# Reading the interface between a minibinder and HlyU

The starting design is an 80-residue minibinder that lays two helices against the transcriptional activator HlyU from Hyphomicrobiales. All structures and outcomes here come from a structural model, so they are plausible predictions that no measurement has confirmed.

Target sequence: MGLGKIISGLFGGSGGASGSDAGPGSGISVEHKGFTIRPTPRQADGQWQVVGVISREIDGELREETFIRADKCASADEAVEMTLRKGRQIIDEQGMRLFSK

Starting design: ESREEIKRILRALAEEIDRKIQGLIETQRITSEAMLYLIKAGRPEGKAVIKELEKIDATAEAMKDTLIVQFLAVMRRLAQ

Modelled complex:
Amino acid sequence: MGLGKIISGLFGGSGGASGSDAGPGSGISVEHKGFTIRPTPRQADGQWQVVGVISREIDGELREETFIRADKCASADEAVEMTLRKGRQIIDEQGMRLFSK
Amino acid sequence: ESREEIKRILRALAEEIDRKIQGLIETQRITSEAMLYLIKAGRPEGKAVIKELEKIDATAEAMKDTLIVQFLAVMRRLAQ
């Protein structure tokens, strides 16, 4: 049983009493090469578009960059997985440069 | 020797391909930033621009993949 962990990270279920942001991938994050990827896919034209937030704490400050890619999936679960894959790719390609503009 | 010359030429090609891939990565970074801005702005006319930006992102991704795959195919045939 793992419902307690999922719910404790974000209370959302039916959504009636919750003020939480319970979208797809809510409460899910992965680490890759010292970065954290948080999938936040969005609905677009009846599909789920790859959107995510890559973050890292640098010198006591949390740095975040949101990425949006053209990839769209039929289901939210597919979009979460695609976003994690694309997030790892972005980290591999850009590294710390991701936060420098 | 001709084998050494082709290696030099292919090294130069690999370096040029790497530069092109870095440019495509930058294109995707800028494209993503533009789409984020338009989404946050929320203006109705932004939807059409986002769709065109999505085409640019998809094209850049496909070009990165194609360049890598085709160059590796060249290297594979020369190793035979």

On the binder's first helix, I25 rests on the target's helical residues E93 and Q94, while S32, M35 and L36 meet a target strand around I68. The second helix is more polar at the interface, pairing its K51, E54, D57, E61 and K64 with opposite charges on the target.

Every substitution below is in the binder. Each candidate is built from the best design so far and compared with it, and only an improvement is carried forward.

## The helical face and its surroundings

Binder I25 packs against target E93 and Q94, and A58 only grazes target A70. What happens when both grow, through I25Y and A58M?

Result: The pair is predicted to destabilize the complex. Y25 lies against target I90, Q94 and L98, M58 meets target A70, and the binder shifts. The extra bulk may force a less favorable seating, though either substitution could be responsible.

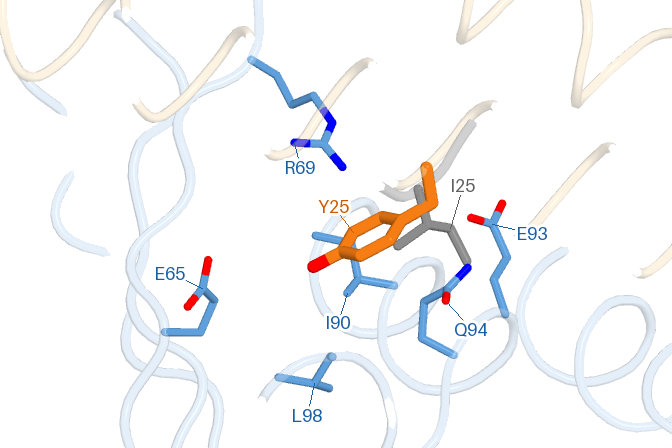
I25Y among target E65, R69, I90, E93, Q94 and L98, with the old binder laid onto the new pose, the old side chain gray, the new one orange and target residues blue. Dashes in these pictures mark polar contacts in a single prediction; only those that persist from model to model count as bonds in the text.

Binder I21 has no lasting contact with the target, and E33 just brushes target K101. What do I21Y and E33D do together?

Result: They are predicted to stabilize the complex greatly, and both are carried forward. Y21 forms a hydrogen bond to target E93, and D33 makes a salt bridge with target K101 despite the negative target E65 nearby. Binder R29 also gains a hydrogen bond to the backbone of target R97, and binder L36 reaches target F67. Tyrosine's reach and aspartate's placement of its charge may both help, but their shares cannot be separated.

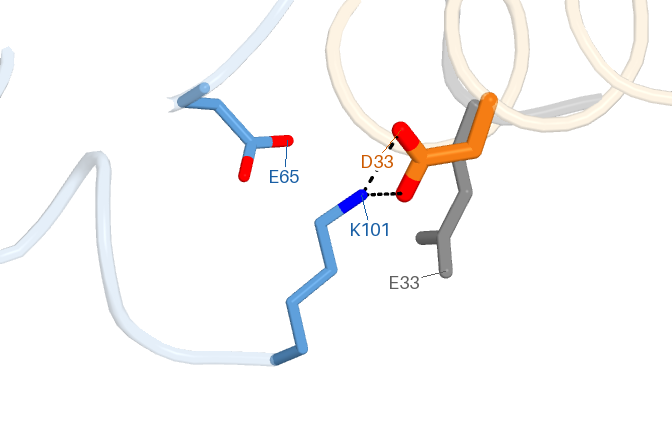
E33D beside target E65 and K101.

In the best design so far, Q22 hydrogen-bonds to target R97 and Q28 lightly touches target R69. How does a candidate with Q22L and Q28Y fare?

Result: It is predicted to be severely damaging, with no reliable placement of the binder. Leucine cannot make glutamine's side-chain hydrogen bond, and tyrosine may crowd target R69. Either could account for the loss.

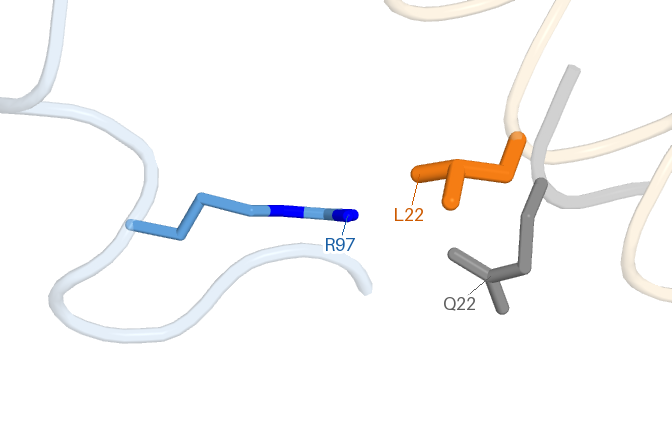
Q22L near target R97, with the variant laid onto the earlier pose.

Binder E1 sits in a loop at the tip of the chain, with no persistent target contact. What follows from E1M?

Result: The substitution is predicted to destabilize the complex. Methionine finds no lasting partner either, so the contacts do not explain this outcome.

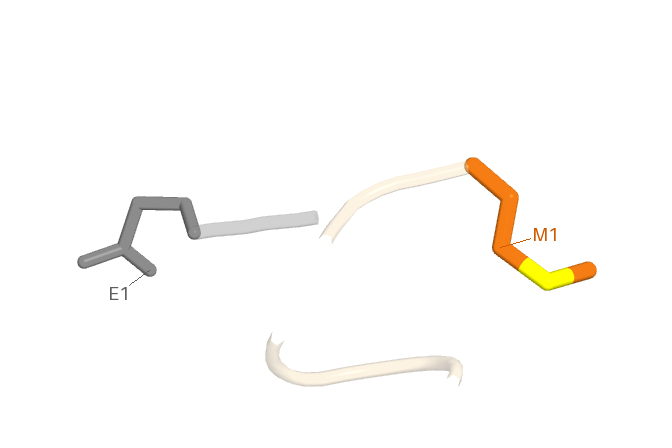
E1M, with the old binder laid onto the new pose and no target residue close enough to draw.

## Along the target's strands and neighboring helix

Binder M35 leans on I68 in the target strand. How does the interface respond to an aromatic ring here, M35Y?

Result: Strong destabilization is predicted. Y35 still packs against target I68 and adds a hydrogen bond to target Q49, but the binder moves. Its I25 leaves target E93 and Q94, and its Q22 releases target R97. The rigid ring probably cannot settle where flexible methionine does, so a local gain costs contacts farther along the helix.

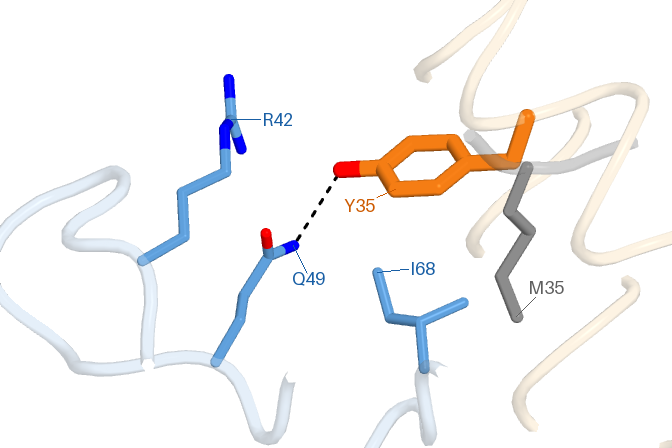
M35Y with target R42, Q49 and I68, the old binder laid onto the new pose.

Binder L36 spans target T66, F67 and I68, while I25 sits on target E93 and Q94. What comes of combining I25Y with L36I?

Result: This candidate is predicted to be damaging. I36 misses target F67, Y25 packs against target I90 and Q94, and in the shifted pose binder R29 loses its hold on target Q94. Both candidates containing Y25 move the binder, which suggests, without proving it, that the ring fits awkwardly.

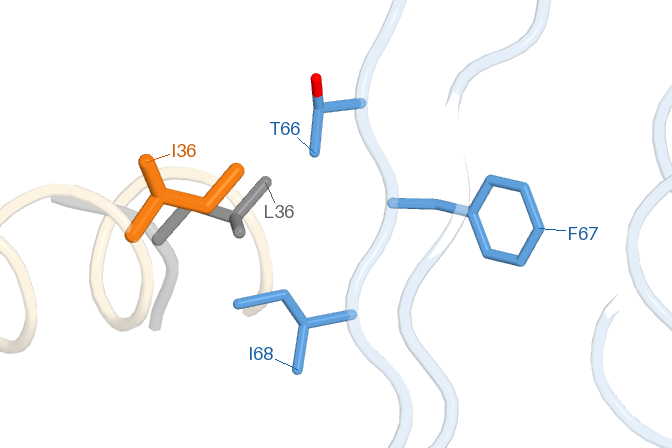
L36I against target T66, F67 and I68.

Binder R29 hydrogen-bonds to target Q94 and to the backbone of target R97 and S100, while L36 covers the strand from target T66 to I68. What if both become aromatic, as R29W and L36F?

Result: The substitutions are predicted to destabilize the complex. W29 touches target E65, F67, Q94 and K101 and keeps a hydrogen bond to Q94, but the backbone bonds disappear. F36 lacks the contact with target F67, and binder Q22 lets go of target R97. Broader packing may be poor compensation for well-placed hydrogen bonds.

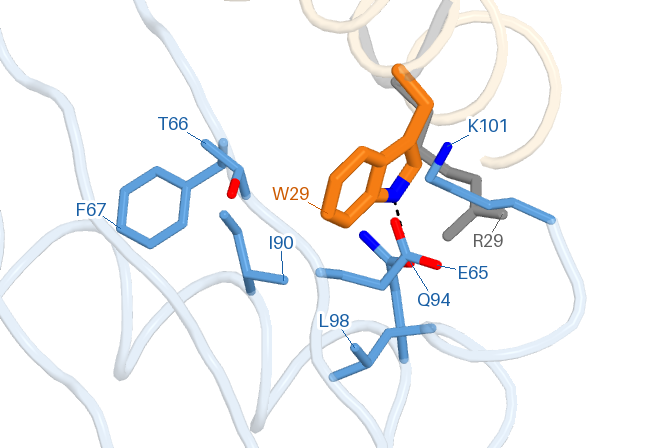
R29W amid target E65, T66, F67, I90, Q94, L98 and K101, the old binder laid onto the new pose.

On the second helix, K64 forms a salt bridge with target E93. What happens when K64I accompanies L36I, at the position covering target T66, F67 and I68?

Result: The combination is predicted to be damaging. I64 makes no steady contact, and I36 again falls short of target F67. The hydrogen bonds from binder Y21 to target E93 and from binder E61 to target Q89 also vanish. Lysine may help organize this polar cluster, though its effect is not isolated.

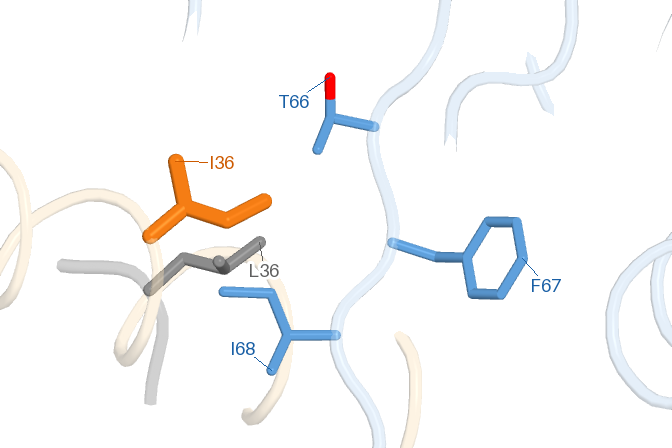
L36I and the target strand residues T66, F67 and I68.

Binder I39 rests against target R42. What does the larger side chain of I39Y bring?

Result: It is predicted to be tolerated, with no clear change, and I39 stays. Y39 keeps target R42, reaches target I68 and hydrogen-bonds to target Q49, while binder L36 loses target F67. The gains and the loss may roughly cancel.

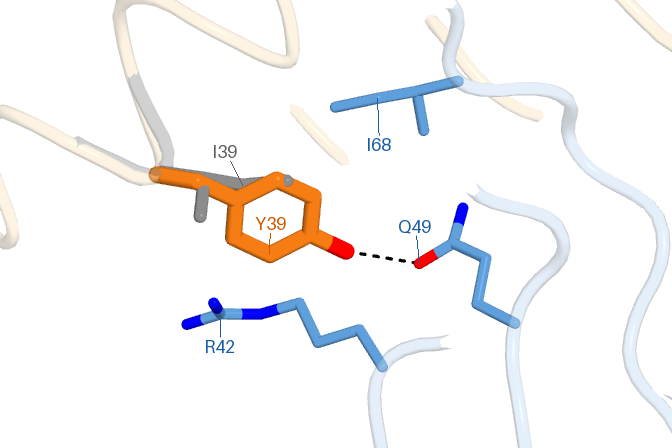
I39Y with target R42, Q49 and I68, the old binder laid onto the new pose.

Binder I25 packs against target E93 and Q94, and one turn along, Q28 skims target R69. How do I25H and Q28W fare?

Result: They are predicted to destabilize the complex sharply, leaving no dependable bound arrangement. Histidine brings polarity to a packing position and tryptophan adds considerable bulk, and either might upset the fit.

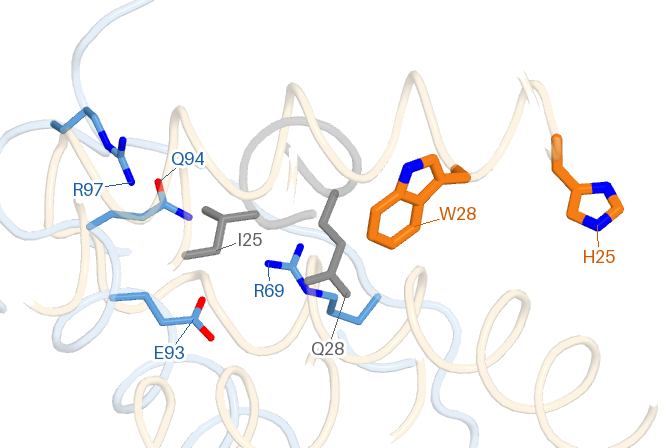
I25H and Q28W near target R69, E93, Q94 and R97, the variant laid onto the earlier pose.

## Charged positions in and around the interface

Binder E54 hydrogen-bonds to target Q49, packs against target A70 and pairs with target K72, while I39 touches target R42. What is the effect of I39K with E54N?

Result: Heavy damage is predicted, and the binder's position becomes uncertain. Electrostatics offers a likely reason, since lysine puts a positive charge near target R42 and asparagine removes the negative partner of target K72.

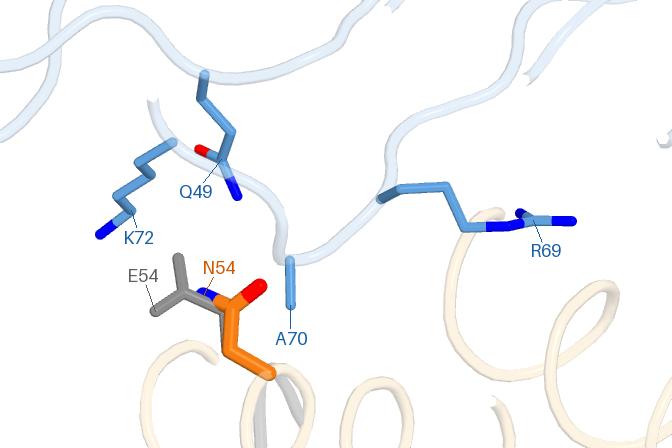
E54N with target Q49, R69, A70 and K72, the variant laid onto the earlier pose.

Binder L13, early in the first helix, makes no sustained contact with the target. What does introducing a charge through L13E do?

Result: The substitution is predicted to be advantageous, and it joins I21Y and E33D in the best design so far. E13 has no steady target contact either, but binder D18 now packs against target G2. The effect may be indirect, and the contacts leave its cause unclear.

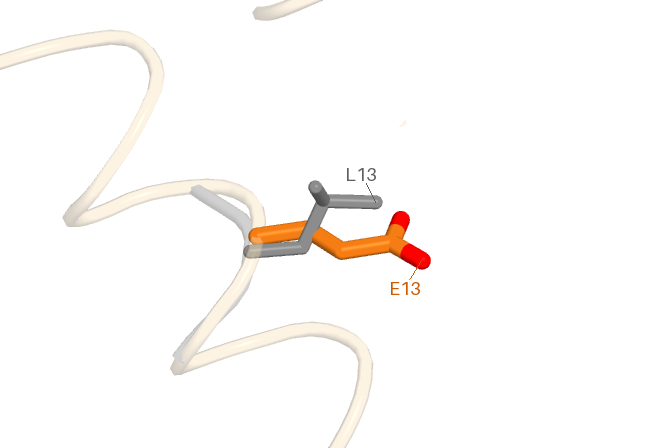
L13E, with the old binder laid onto the new pose and no target residue near enough to show.

Binder E61 forms salt bridges with target R69 and K86 and a hydrogen bond to target Q89, while I25 lies on target E93 and Q94. Where do I25T and E61R lead?

Result: The pair is predicted to be highly damaging, and no trustworthy pose emerges. Arginine could be repelled by the positive target residues, and threonine offers less nonpolar surface than isoleucine. This candidate cannot tell those explanations apart.

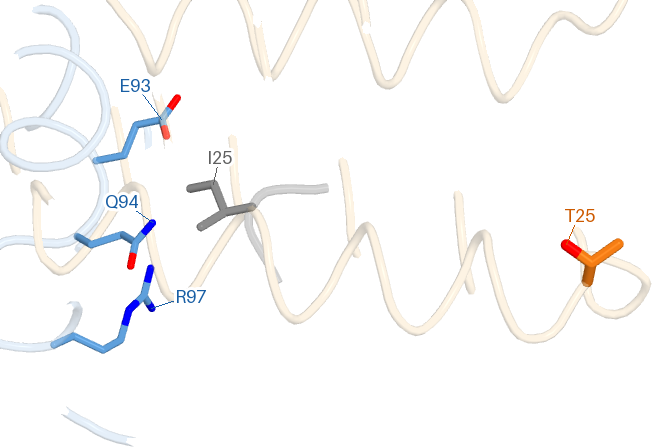
I25T near target E93, Q94 and R97, the variant laid onto the earlier pose.

What if that same glutamate, the partner of target R69, K86 and Q89, is made neutral by E61Q alone?

Result: It is predicted to be tolerated, leaving the design about level, so E61 is retained. Q61 only grazes target K86 and Q89. Binder D57 loses its salt bridge to target R69, but binder Q28 now packs against that arginine, and binder K64 no longer holds a like charge close to it. These changes may offset one another, and the negative charge at position 61 appears dispensable.

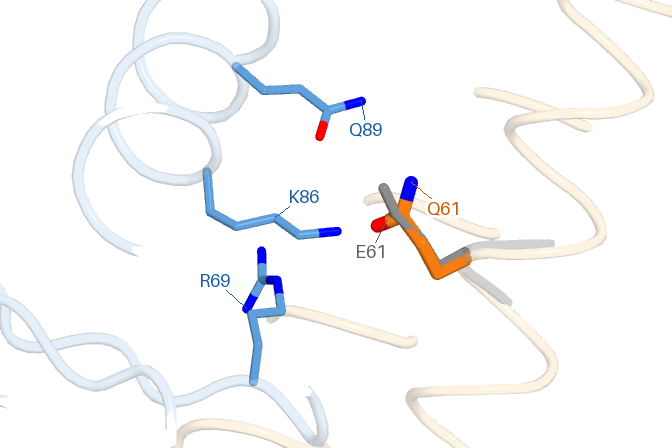
E61Q facing target R69, K86 and Q89.

## The central face and its flanks

In the best design so far, Y21 packs against target L3, I6 and E93 and hydrogen-bonds to E93, while L36 covers target T66, F67 and I68. What do Y21N and L36Y do?

Result: They are predicted to destabilize the complex greatly, and the binder cannot be placed with confidence. Asparagine is probably too short to replace the ring's contacts, while tyrosine at position 36 may be too large against the strand.

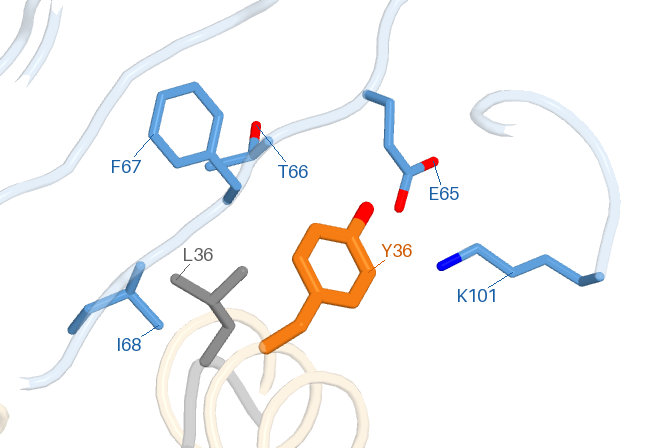
L36Y with target E65, T66, F67, I68 and K101, the variant laid onto the earlier pose.

Binder K51 pairs with target D45, and D57 pairs with target R69 while hydrogen-bonding to the backbone of target A70. How does the complex take K51R and D57E, which preserve both charges?

Result: The prediction is severe damage, with no well-defined pose. A bond to the backbone demands precise geometry, so glutamate's extra methylene may misplace the carboxylate. Arginine's larger head group could contribute too.

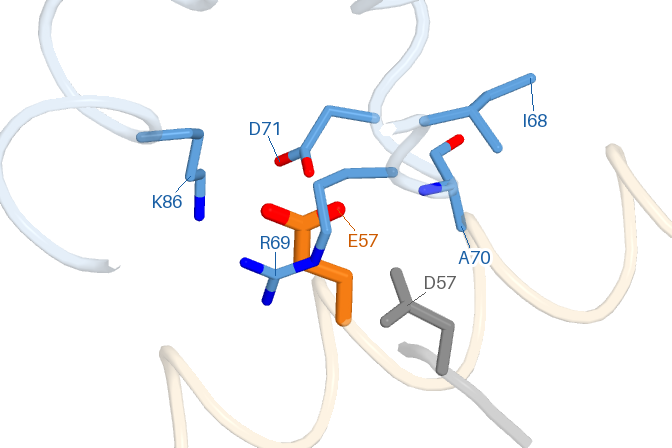
D57E among target I68, R69, A70, D71 and K86, the variant laid onto the earlier pose.

Binder I25 packs against target E93 and Q94, both polar residues. What happens when it becomes polar too, through I25N alone?

Result: This single substitution is predicted to be strongly damaging, and no credible pose remains. Glutamate and glutamine have nonpolar stems, and isoleucine probably fits against them in a way asparagine cannot. A need for compact, nonpolar packing would also fit the candidates carrying tyrosine, histidine or threonine here.

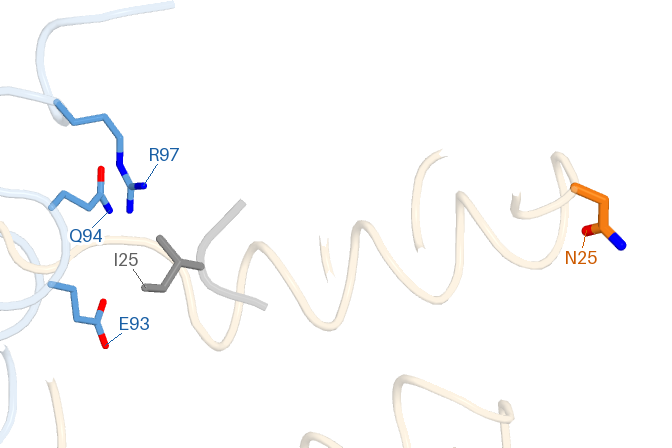
I25N beside target E93, Q94 and R97, the variant laid onto the earlier pose.

Binder S32 hydrogen-bonds to the backbone of target I68, and Q28 makes glancing contact with target R69. What is the outcome of Q28W with S32I?

Result: A large destabilization is predicted, and the binding arrangement is left unresolved. Isoleucine lacks serine's hydroxyl, and both substitutions add bulk close to the strand. Every candidate with an aromatic residue at position 28 fares very poorly, though each carries another substitution as well.

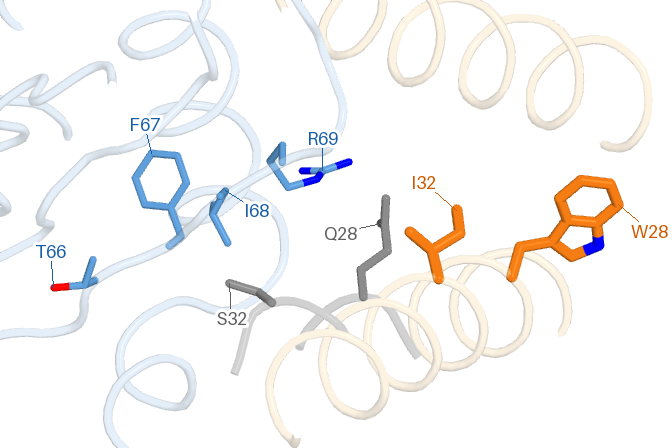
S32I and Q28W along target T66, F67, I68 and R69, the variant laid onto the earlier pose.

## The whole interface

The best design overall carries L13E, I21Y and E33D. It is predicted to form a far more stable complex than the starting design, and its interface is modelled with confidence.

Final design: ESREEIKRILRAEAEEIDRKYQGLIETQRITSDAMLYLIKAGRPEGKAVIKELEKIDATAEAMKDTLIVQFLAVMRRLAQ

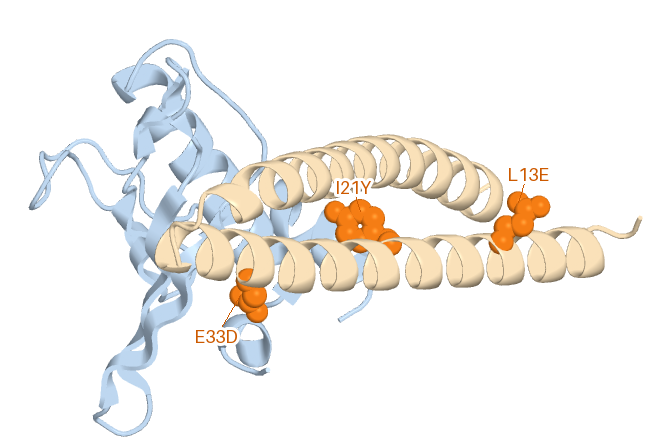
The whole final complex, with the target pale blue, the binder pale orange and the side chains that differ from the start as orange spheres.

What does HlyU want from a binder? On the first helix, the predictions favor compact, nonpolar isoleucine at position 25, against target E93 and Q94, and flexible methionine at 35, against target I68. Single substitutions support both choices. They also favor, as a pair, tyrosine at 21, reaching target L3, I6 and E93, and aspartate at 33, beside target K101. Away from the contact surface, glutamate is preferred to leucine at 13.

Evidence from combined substitutions is less direct. It favors keeping binder Q22, R29 and S32 for hydrogen bonds and L36 for its fit across the target strand. On the second helix, it favors acidic E54 and D57 opposite target K72 and R69, and lysines at 51 and 64 opposite target D45 and E93. There is some freedom at binder positions 39 and 61, which accept tyrosine and glutamine respectively.

The predictions argue against a polar residue at 25 or tyrosine at 35 and, more tentatively, against large rings at 25, 28, 29 or 36 and positive charges at 39 or 61. Above all, they favor side chains that add a contact while leaving the binder seated and its existing contacts intact.